Fitting a minibinder to PTS sugar transporter subunit IIB

The surface that this minibinder covers on PTS sugar transporter subunit IIB, from Pseudomonadota, is rich in methionine. Its flexible, greasy side chains sit among glycines and serines, which leave stretches of backbone within a partner's reach. The binder is a helical chain of 69 residues.

The target sequence: MKKIFLCCAAGMSTSMVMNKMKQAAAAQGIAVDIIAVSMDDFERTLPNYDCCLLGPQIKYKFEEFNKKAAAVGKRVAVIDSMDYGMMRGDKILAAALALLDEPSLNK

The starting binder: GFIKRIIKALKIDLEFWREVAEEVDPDLKESIAFFRSMAKMIARIIEIFENGRDDFTEDEKEFLEEALQ

Predicted starting complex, target first:
Amino acid sequence: MKKIFLCCAAGMSTSMVMNKMKQAAAAQGIAVDIIAVSMDDFERTLPNYDCCLLGPQIKYKFEEFNKKAAAVGKRVAVIDSMDYGMMRGDKILAAALALLDEPSLNK
Amino acid sequence: GFIKRIIKALKIDLEFWREVAEEVDPDLKESIAFFRSMAKMIARIIEIFENGRDDFTEDEKEFLEEALQ
Repeated sequence: MKKIFLCCAAGMSTSMVMNKMKQAAAAQGIAVDIIAVSMDDFERTLPNYDCCLLGPQIKYKFEEFNKKAAAVGKRVAVIDSMDYGMMRGDKILAAALALLDEPSLNK
Repeated sequence: GFIKRIIKALKIDLEFWREVAEEVDPDLKESIAFFRSMAKMIARIIEIFENGRDDFTEDEKEFLEEALQ
């Protein structure tokens, strides 16, 4: 099972995006654990998750957070602003799964 | 308290939808219109809360219900 966390600004839209991703995973029969945390929780969350997606409002944190994740063999990506704004849970989920360069994840 | 936290969170969302409307491909007119309508609705919700009003439209109530789930 892959574990994905969203690291976003503490806006109200974060839970809406997470729920859309969970709905997409369920519709595709994909077993994932998805949570959303604030930017301040990045470091304490990282050890327990496989990858992180950053909300577009905190994309300026990418360099810092990616460096920290890479130090423990994990990946970070910034969510596309269009996909986030339209709450395209399926596209955001697909981006997270693509980060997890793991052959055993498919099916 | 709680209302002040909601206003703070809504201001974060407001700034996002305003920015994305300006940053995406200008040929995406329907998406831009959607982003701008979201920003307009959120700005009004903030104004209602800041002034102790309760005259939310049905669309504003639906947004708040979904966002607070």

All structures and binding outcomes here are computed predictions, and none has been measured. Each variant is made from the incumbent, the best design so far, and compared with it. Mutations are always in the binder, and they carry forward only when a variant becomes the new incumbent.

The first variant changes L to I at position 10, in the first helix, where the leucine rests against target M12. It ranks far worse, and the calculation finds no convincing way to seat it on the target. Isoleucine is just as greasy but branches closer to the backbone, so shape is the likely issue.

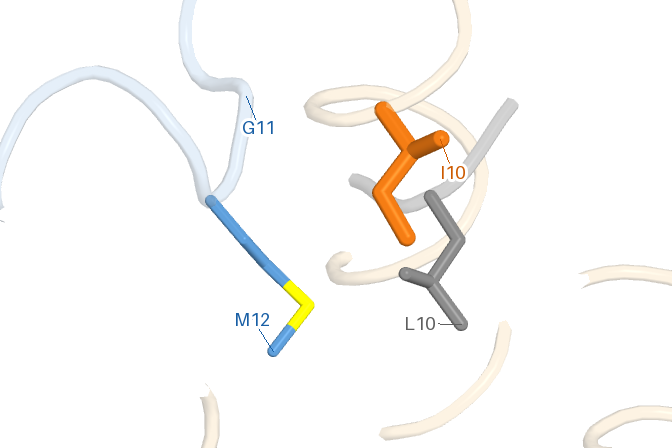
L to I at position 10, overlaid on the earlier pose near target G11 and M12, with the old side chain gray, the new one orange and target residues blue. Each close-up shows one of several predicted models, with close polar atoms joined by dashes; the text goes by what most predictions agree on, which may be fewer bonds.

Next come S to R at position 31 and L to Y at position 64. S31, in the second helix, touches target M82, while L64, in the third, has no lasting contact with the target. The pair is predicted to be very harmful, and no reliable complex emerges. Either larger side chain could crowd its surroundings, but their effects cannot be separated.

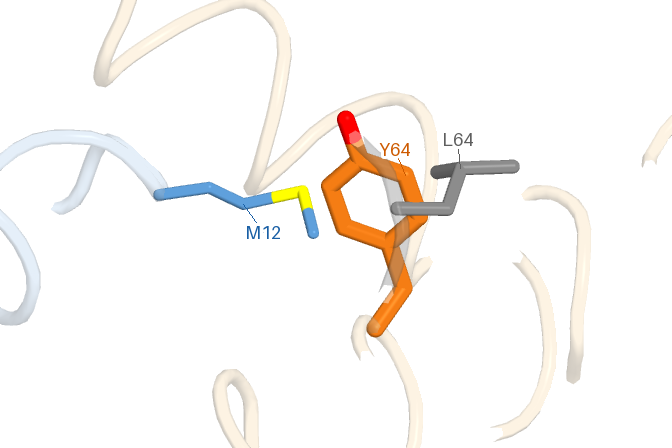
L to Y at position 64, overlaid on the earlier pose, with target M12.

Changing W to Y at position 17 alters a first-helix residue that lies against target S13 and hydrogen-bonds to the backbone of target G85. This variant ranks better and becomes the incumbent. Y17 keeps the hydrogen bond and now nestles against G85 instead of S13. Elsewhere, binder E66 gains a salt bridge to target K20, and binder A67 reaches target M16. The smaller ring may let the binder settle more comfortably while still supplying a hydrogen-bond donor.

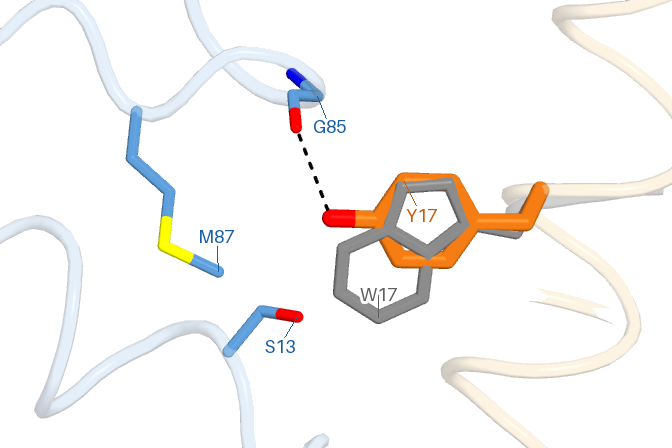
W to Y at position 17, with target S13, G85 and M87.

Next door, a variant changes F to Q at position 16. The phenylalanine sits among target P56, Q57, S81, Y84 and G85. The calculation strongly disfavors the mutation and cannot place the binder with confidence. A flexible, polar amide is probably a poor substitute for a broad ring lying against proline, tyrosine and glycine.

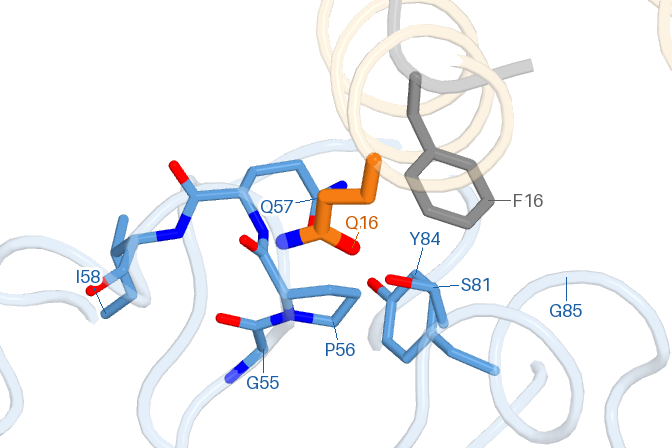
F to Q at position 16, overlaid on the earlier pose, with target P56, Q57, S81, Y84 and G85.

Another variant combines E to N at position 23 with A to N at position 67. E23, in the first helix, only grazes target K59. A67, in the third, touches target M12 and M16, and its backbone hydrogen-bonds to target S15. Together the mutations are expected to hurt badly. N23 has no stable contact, N67 still meets both methionines, and binder F63 picks up target M12, but the salt bridge from binder E66 disappears. A polar amide may be unwelcome between methionines, though neither mutation is tested alone.

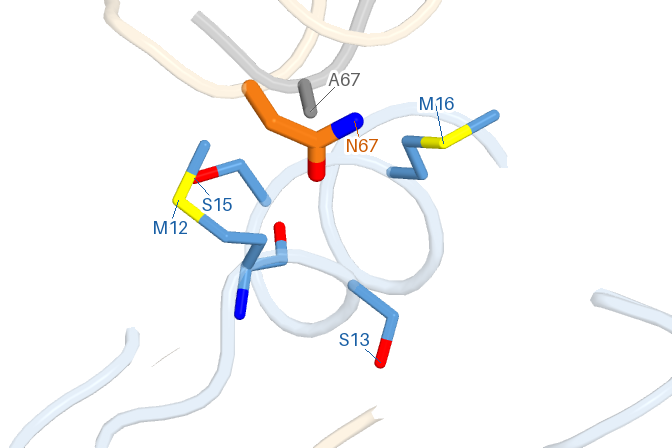
A to N at position 67, with target M12, S13, S15 and M16.

L to W at position 10 and A to S at position 67 change the leucine on target M12 and the alanine beside target M12, S15 and M16. The result is computed to be unfavorable. Both new residues touch M12, but position 67 loses its other contacts, and binder E66 loses its salt bridge. The bulk of tryptophan or the polarity of serine could be shifting the third helix.

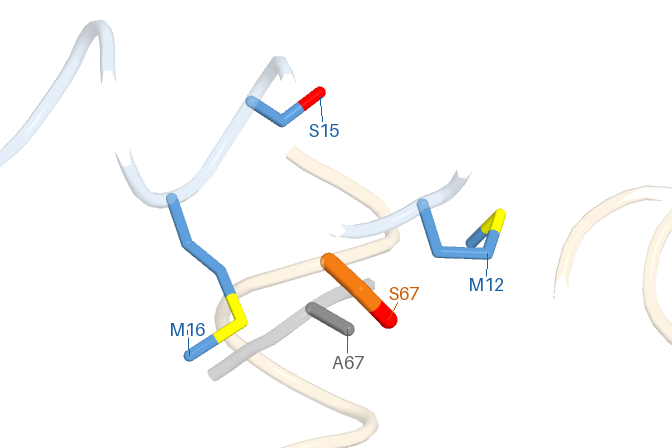
A to S at position 67, with target M12, S15 and M16.

The next pair is D to M at position 13 and F to T at position 16. D13, in the first helix, lies against target G11, M12 and S13, hydrogen-bonding to the backbone of the latter two and to the serine's side chain. F16 occupies the patch around target P56 and Y84. This variant ranks far worse and has no dependable placement. Methionine cannot reproduce the aspartate's hydrogen bonds, and threonine covers much less surface than a ring, so both may contribute.

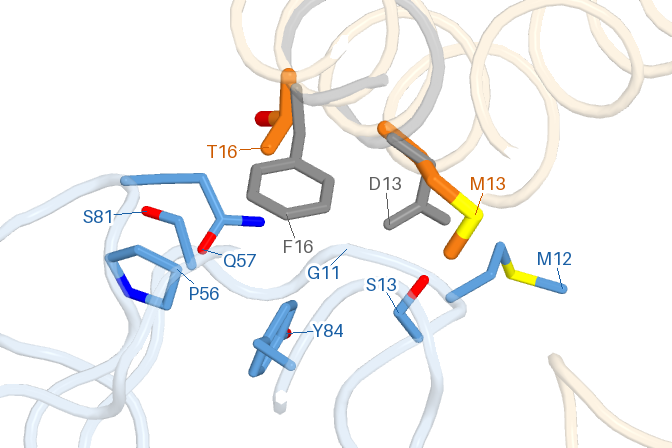
D to M at position 13 and F to T at position 16, overlaid on the earlier pose, with target G11, M12, S13, P56 and Y84.

L to S at position 28 comes with F to W at position 35. L28, in a loop, brushes target M82, and F35, in the second helix, presses against target M82, G85 and M86. The combination is predicted to be very harmful. W35 keeps the same partners, but S28 makes no consistent contact, and binder V20 and S31 lose target S81 and M82, respectively. The larger ring might prop its neighbors away from the surface, although the loop mutation could also matter.

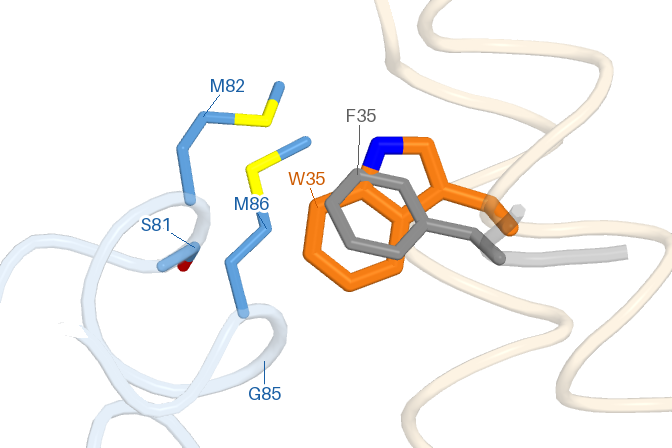
F to W at position 35, with target S81, M82, G85 and M86.

F to T at position 16 now appears alone, replacing the ring that meets target P56, Q57, S81, Y84 and G85. It is computed to be highly unfavorable, with no credible bound arrangement. This mutation is therefore enough to upset the model even with binder D13 intact, probably because it leaves the patch unfilled.

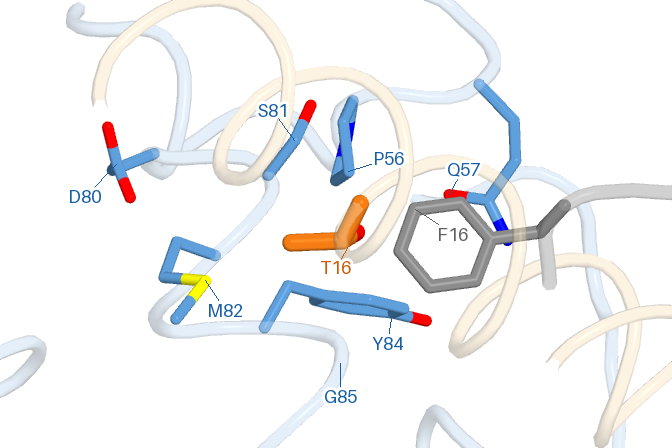
F to T at position 16, overlaid on the earlier pose, with target P56, Q57, S81, Y84 and G85.

The following variant joins L to W at position 10, over target M12, with Y to T at position 17, where the tyrosine hydrogen-bonds to target G85. It is strongly disfavored by the calculation, which leaves the binder's position unresolved. Threonine is probably too short to reach G85. An earlier variant with W10 still docks, which casts suspicion on T17 without isolating it.

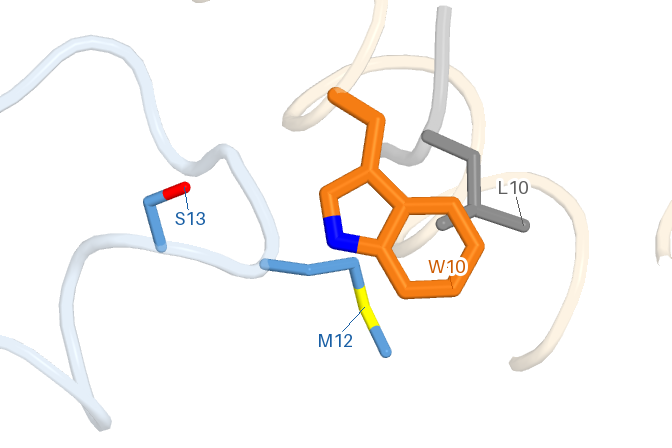
L to W at position 10, overlaid on the earlier pose, with target M12 and S13.

E to H at position 23 and Q to L at position 69, the binder's last residue, replace side chains that skim target K59 and N19, respectively. The pair is predicted to be harmless but no improvement, so the incumbent stays. H23 has no persistent partner, and L69 still skims N19. Binder V20 and S31 lose their contacts, as does the salt bridge from binder E66. Those same losses may therefore not explain the earlier setbacks.

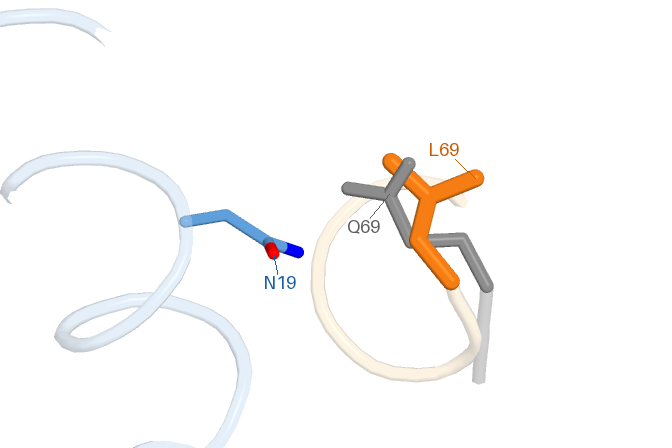
Q to L at position 69, with target N19.

Next are F to D at position 16 and E to A at position 66. F16 fills the patch by target P56 and Y84, while E66 leans on target M16 and pairs with target K20. The variant ranks far worse, and no trustworthy complex is found. Putting a charge where the ring sat is the likelier cause, given the other results at position 16, though trimming E66 may add to it.

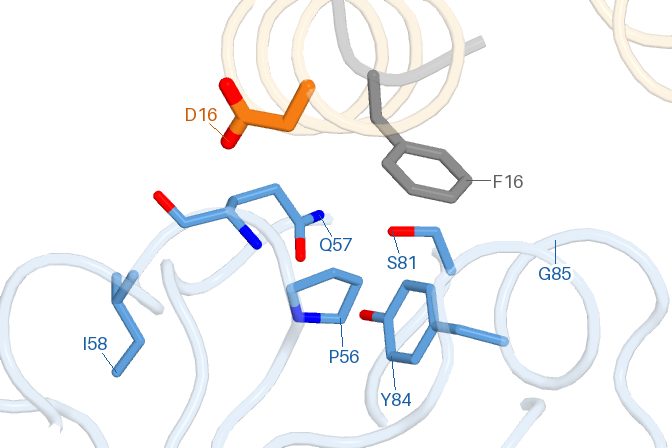
F to D at position 16, overlaid on the earlier pose, with target P56, Q57, Y84 and G85.

L to I at position 10 returns, again replacing the leucine on target M12, but now in a binder carrying Y17. It is expected to hurt, though less severely than before. This time the binder docks and I10 touches M12. Binder Q69 gains a hydrogen bond to target N19, while binder A9 loses target G11. Branching near the backbone may disturb how the first helix sits.

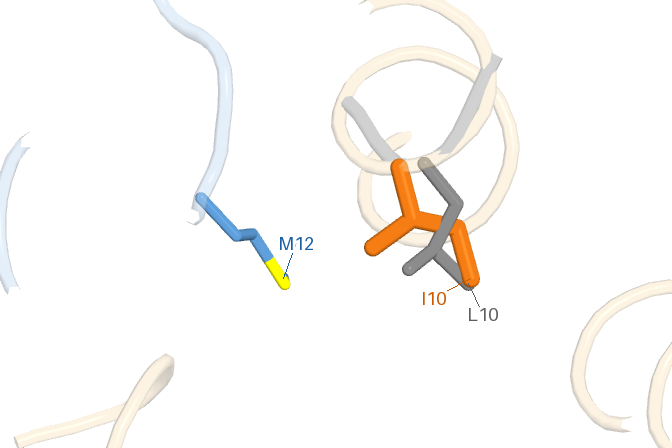
L to I at position 10, with target M12.

V to I at position 20 is paired with F to Y at position 34. V20, in the first helix, contacts target S81, and F34, in the second, contacts target M86. The calculation favors this variant, and both mutations pass into the new incumbent. I20 spans target S81 and M82, Y34 stays on M86, and binder S31 lets go of M82. Isoleucine's extra carbon plausibly improves the fit against methionine, but the tyrosine may share the credit.

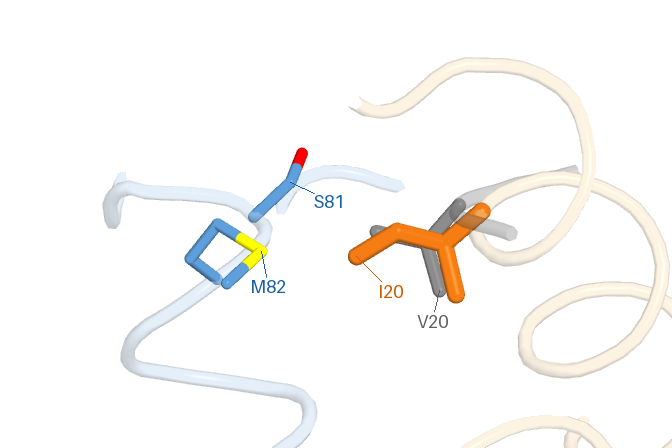
V to I at position 20, with target S81 and M82.

E to K at position 22 reverses a charge on the first helix, at a residue with no regular target partner. The variant ranks about the same and is not kept. The lysine finds no partner either, which probably explains the indifference.

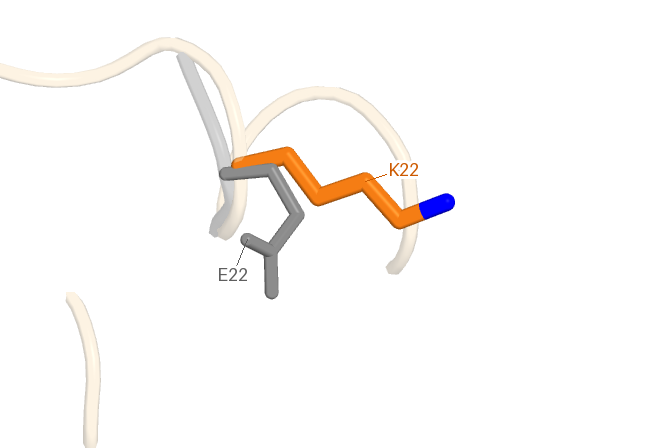
E to K at position 22, with no target residue near enough to draw.

Then come D to T at position 13 and L to Y at position 28. The aspartate hydrogen-bonds to target M12 and S13, and the leucine lightly touches target M82. The pair is computed to be very unfavorable, leaving no clear binding mode. Threonine's neutral hydroxyl probably cannot stand in for a carboxylate, although the tyrosine's part is unknown.

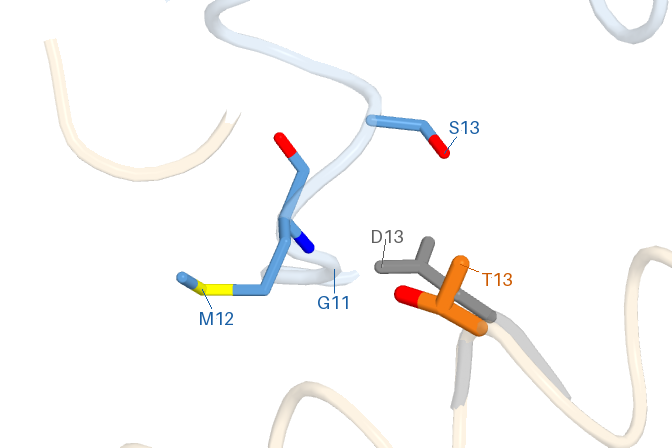
D to T at position 13, overlaid on the earlier pose, with target G11, M12 and S13.

K to E at position 4 accompanies L to D at position 28. K4, in the first helix, has no sustained target contact, and L28 just reaches target M82. These mutations are predicted to be harmless, with no gain, and the incumbent stands. D28 still grazes M82, and binder F16 picks up target S81. The loop position apparently does not need a greasy side chain.

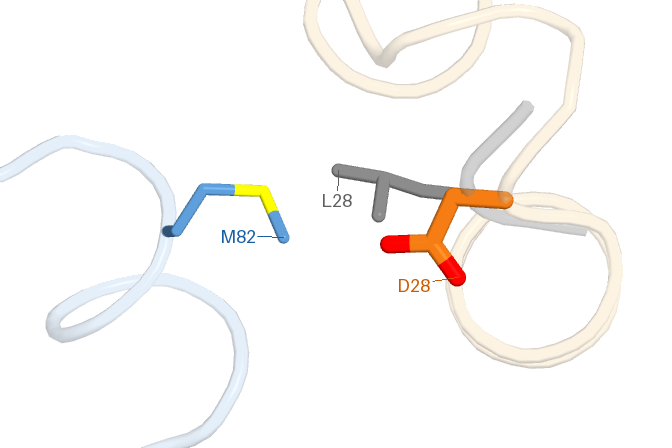
L to D at position 28, with target M82.

Another variant changes D to S at position 13, against target G11, M12 and S13, and A to V at position 67, against target M12 and M16. It is expected to hurt greatly, and the model settles on no firm placement. Serine lacks aspartate's charge and reach, and valine may crowd the methionines, so either could be responsible.

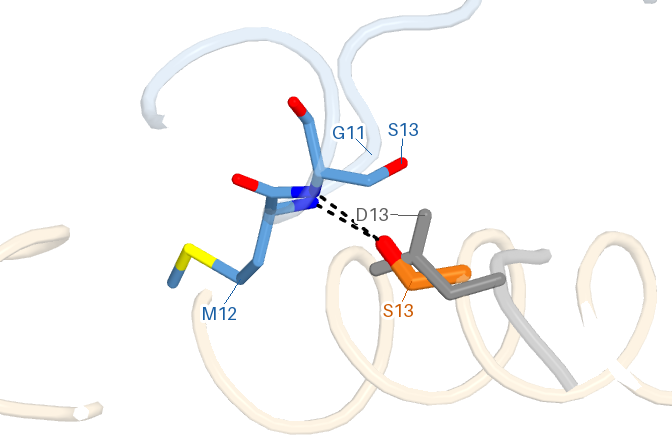
D to S at position 13, overlaid on the earlier pose, with target G11, M12 and S13.

I to F at position 42 and I to M at position 45 alter second-helix residues that make no steady contact with the target. This variant ranks better and takes over as incumbent. F42 just brushes target S13, M45 remains without a target partner, and binder F63 gains target M12. Repacking within the binder might position the third helix better, but these small contact changes do not clearly explain the gain.

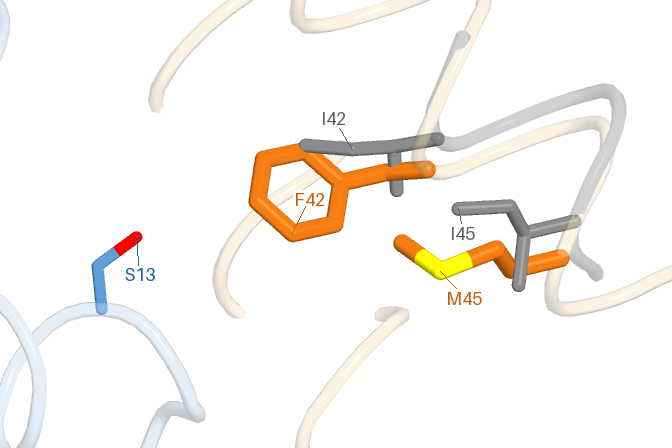
I to F at position 42 and I to M at position 45, with target S13.

That incumbent is the best design overall: GFIKRIIKALKIDLEFYREIAEEVDPDLKESIAYFRSMAKMFARMIEIFENGRDDFTEDEKEFLEEALQ

It carries W to Y at position 17, V to I at position 20, F to Y at position 34, I to F at position 42 and I to M at position 45. It ranks far better than the starting binder, and its interface is predicted with confidence.

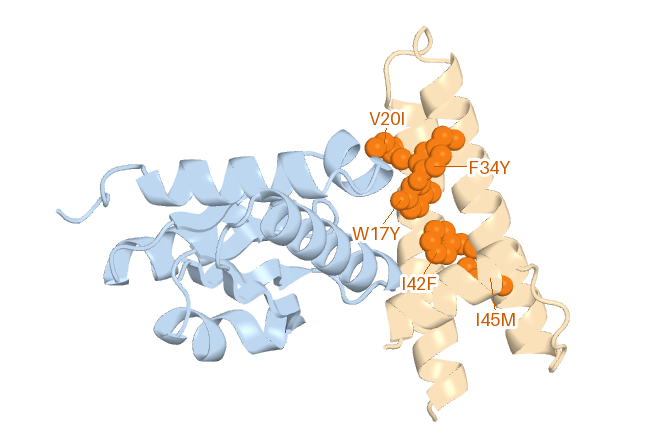
The whole final complex, with the target pale blue, the binder pale orange and side chains that differ from the start as orange spheres.

The predictions favor a binder anchored by its first helix. Position 13 suits an aspartate, whose carboxylate can accept hydrogen bonds from the backbone at target M12 and S13. Every variant replacing it fares much worse, though each carries a second mutation. Position 16 suits a phenylalanine against target P56 and Y84, and position 17 prefers tyrosine to tryptophan for reaching the backbone of target G85.

Around that anchor, the calculation favors well-fitted nonpolar contact with the target's methionines: binder L10, F63 and L68 on M12, binder F63 and a small A67 on M16, and binder I20, Y34 and F35 across M82 and M86. Binder F42 and M45 are favored as a pair, while positions 4, 22, 23, 28 and 69 tolerate at least some change. The predictions argue against polar or charged replacements for F16 and against isoleucine at position 10. On the weaker evidence of paired mutations, they also discourage giving up D13, shortening Y17, or enlarging F35 or A67.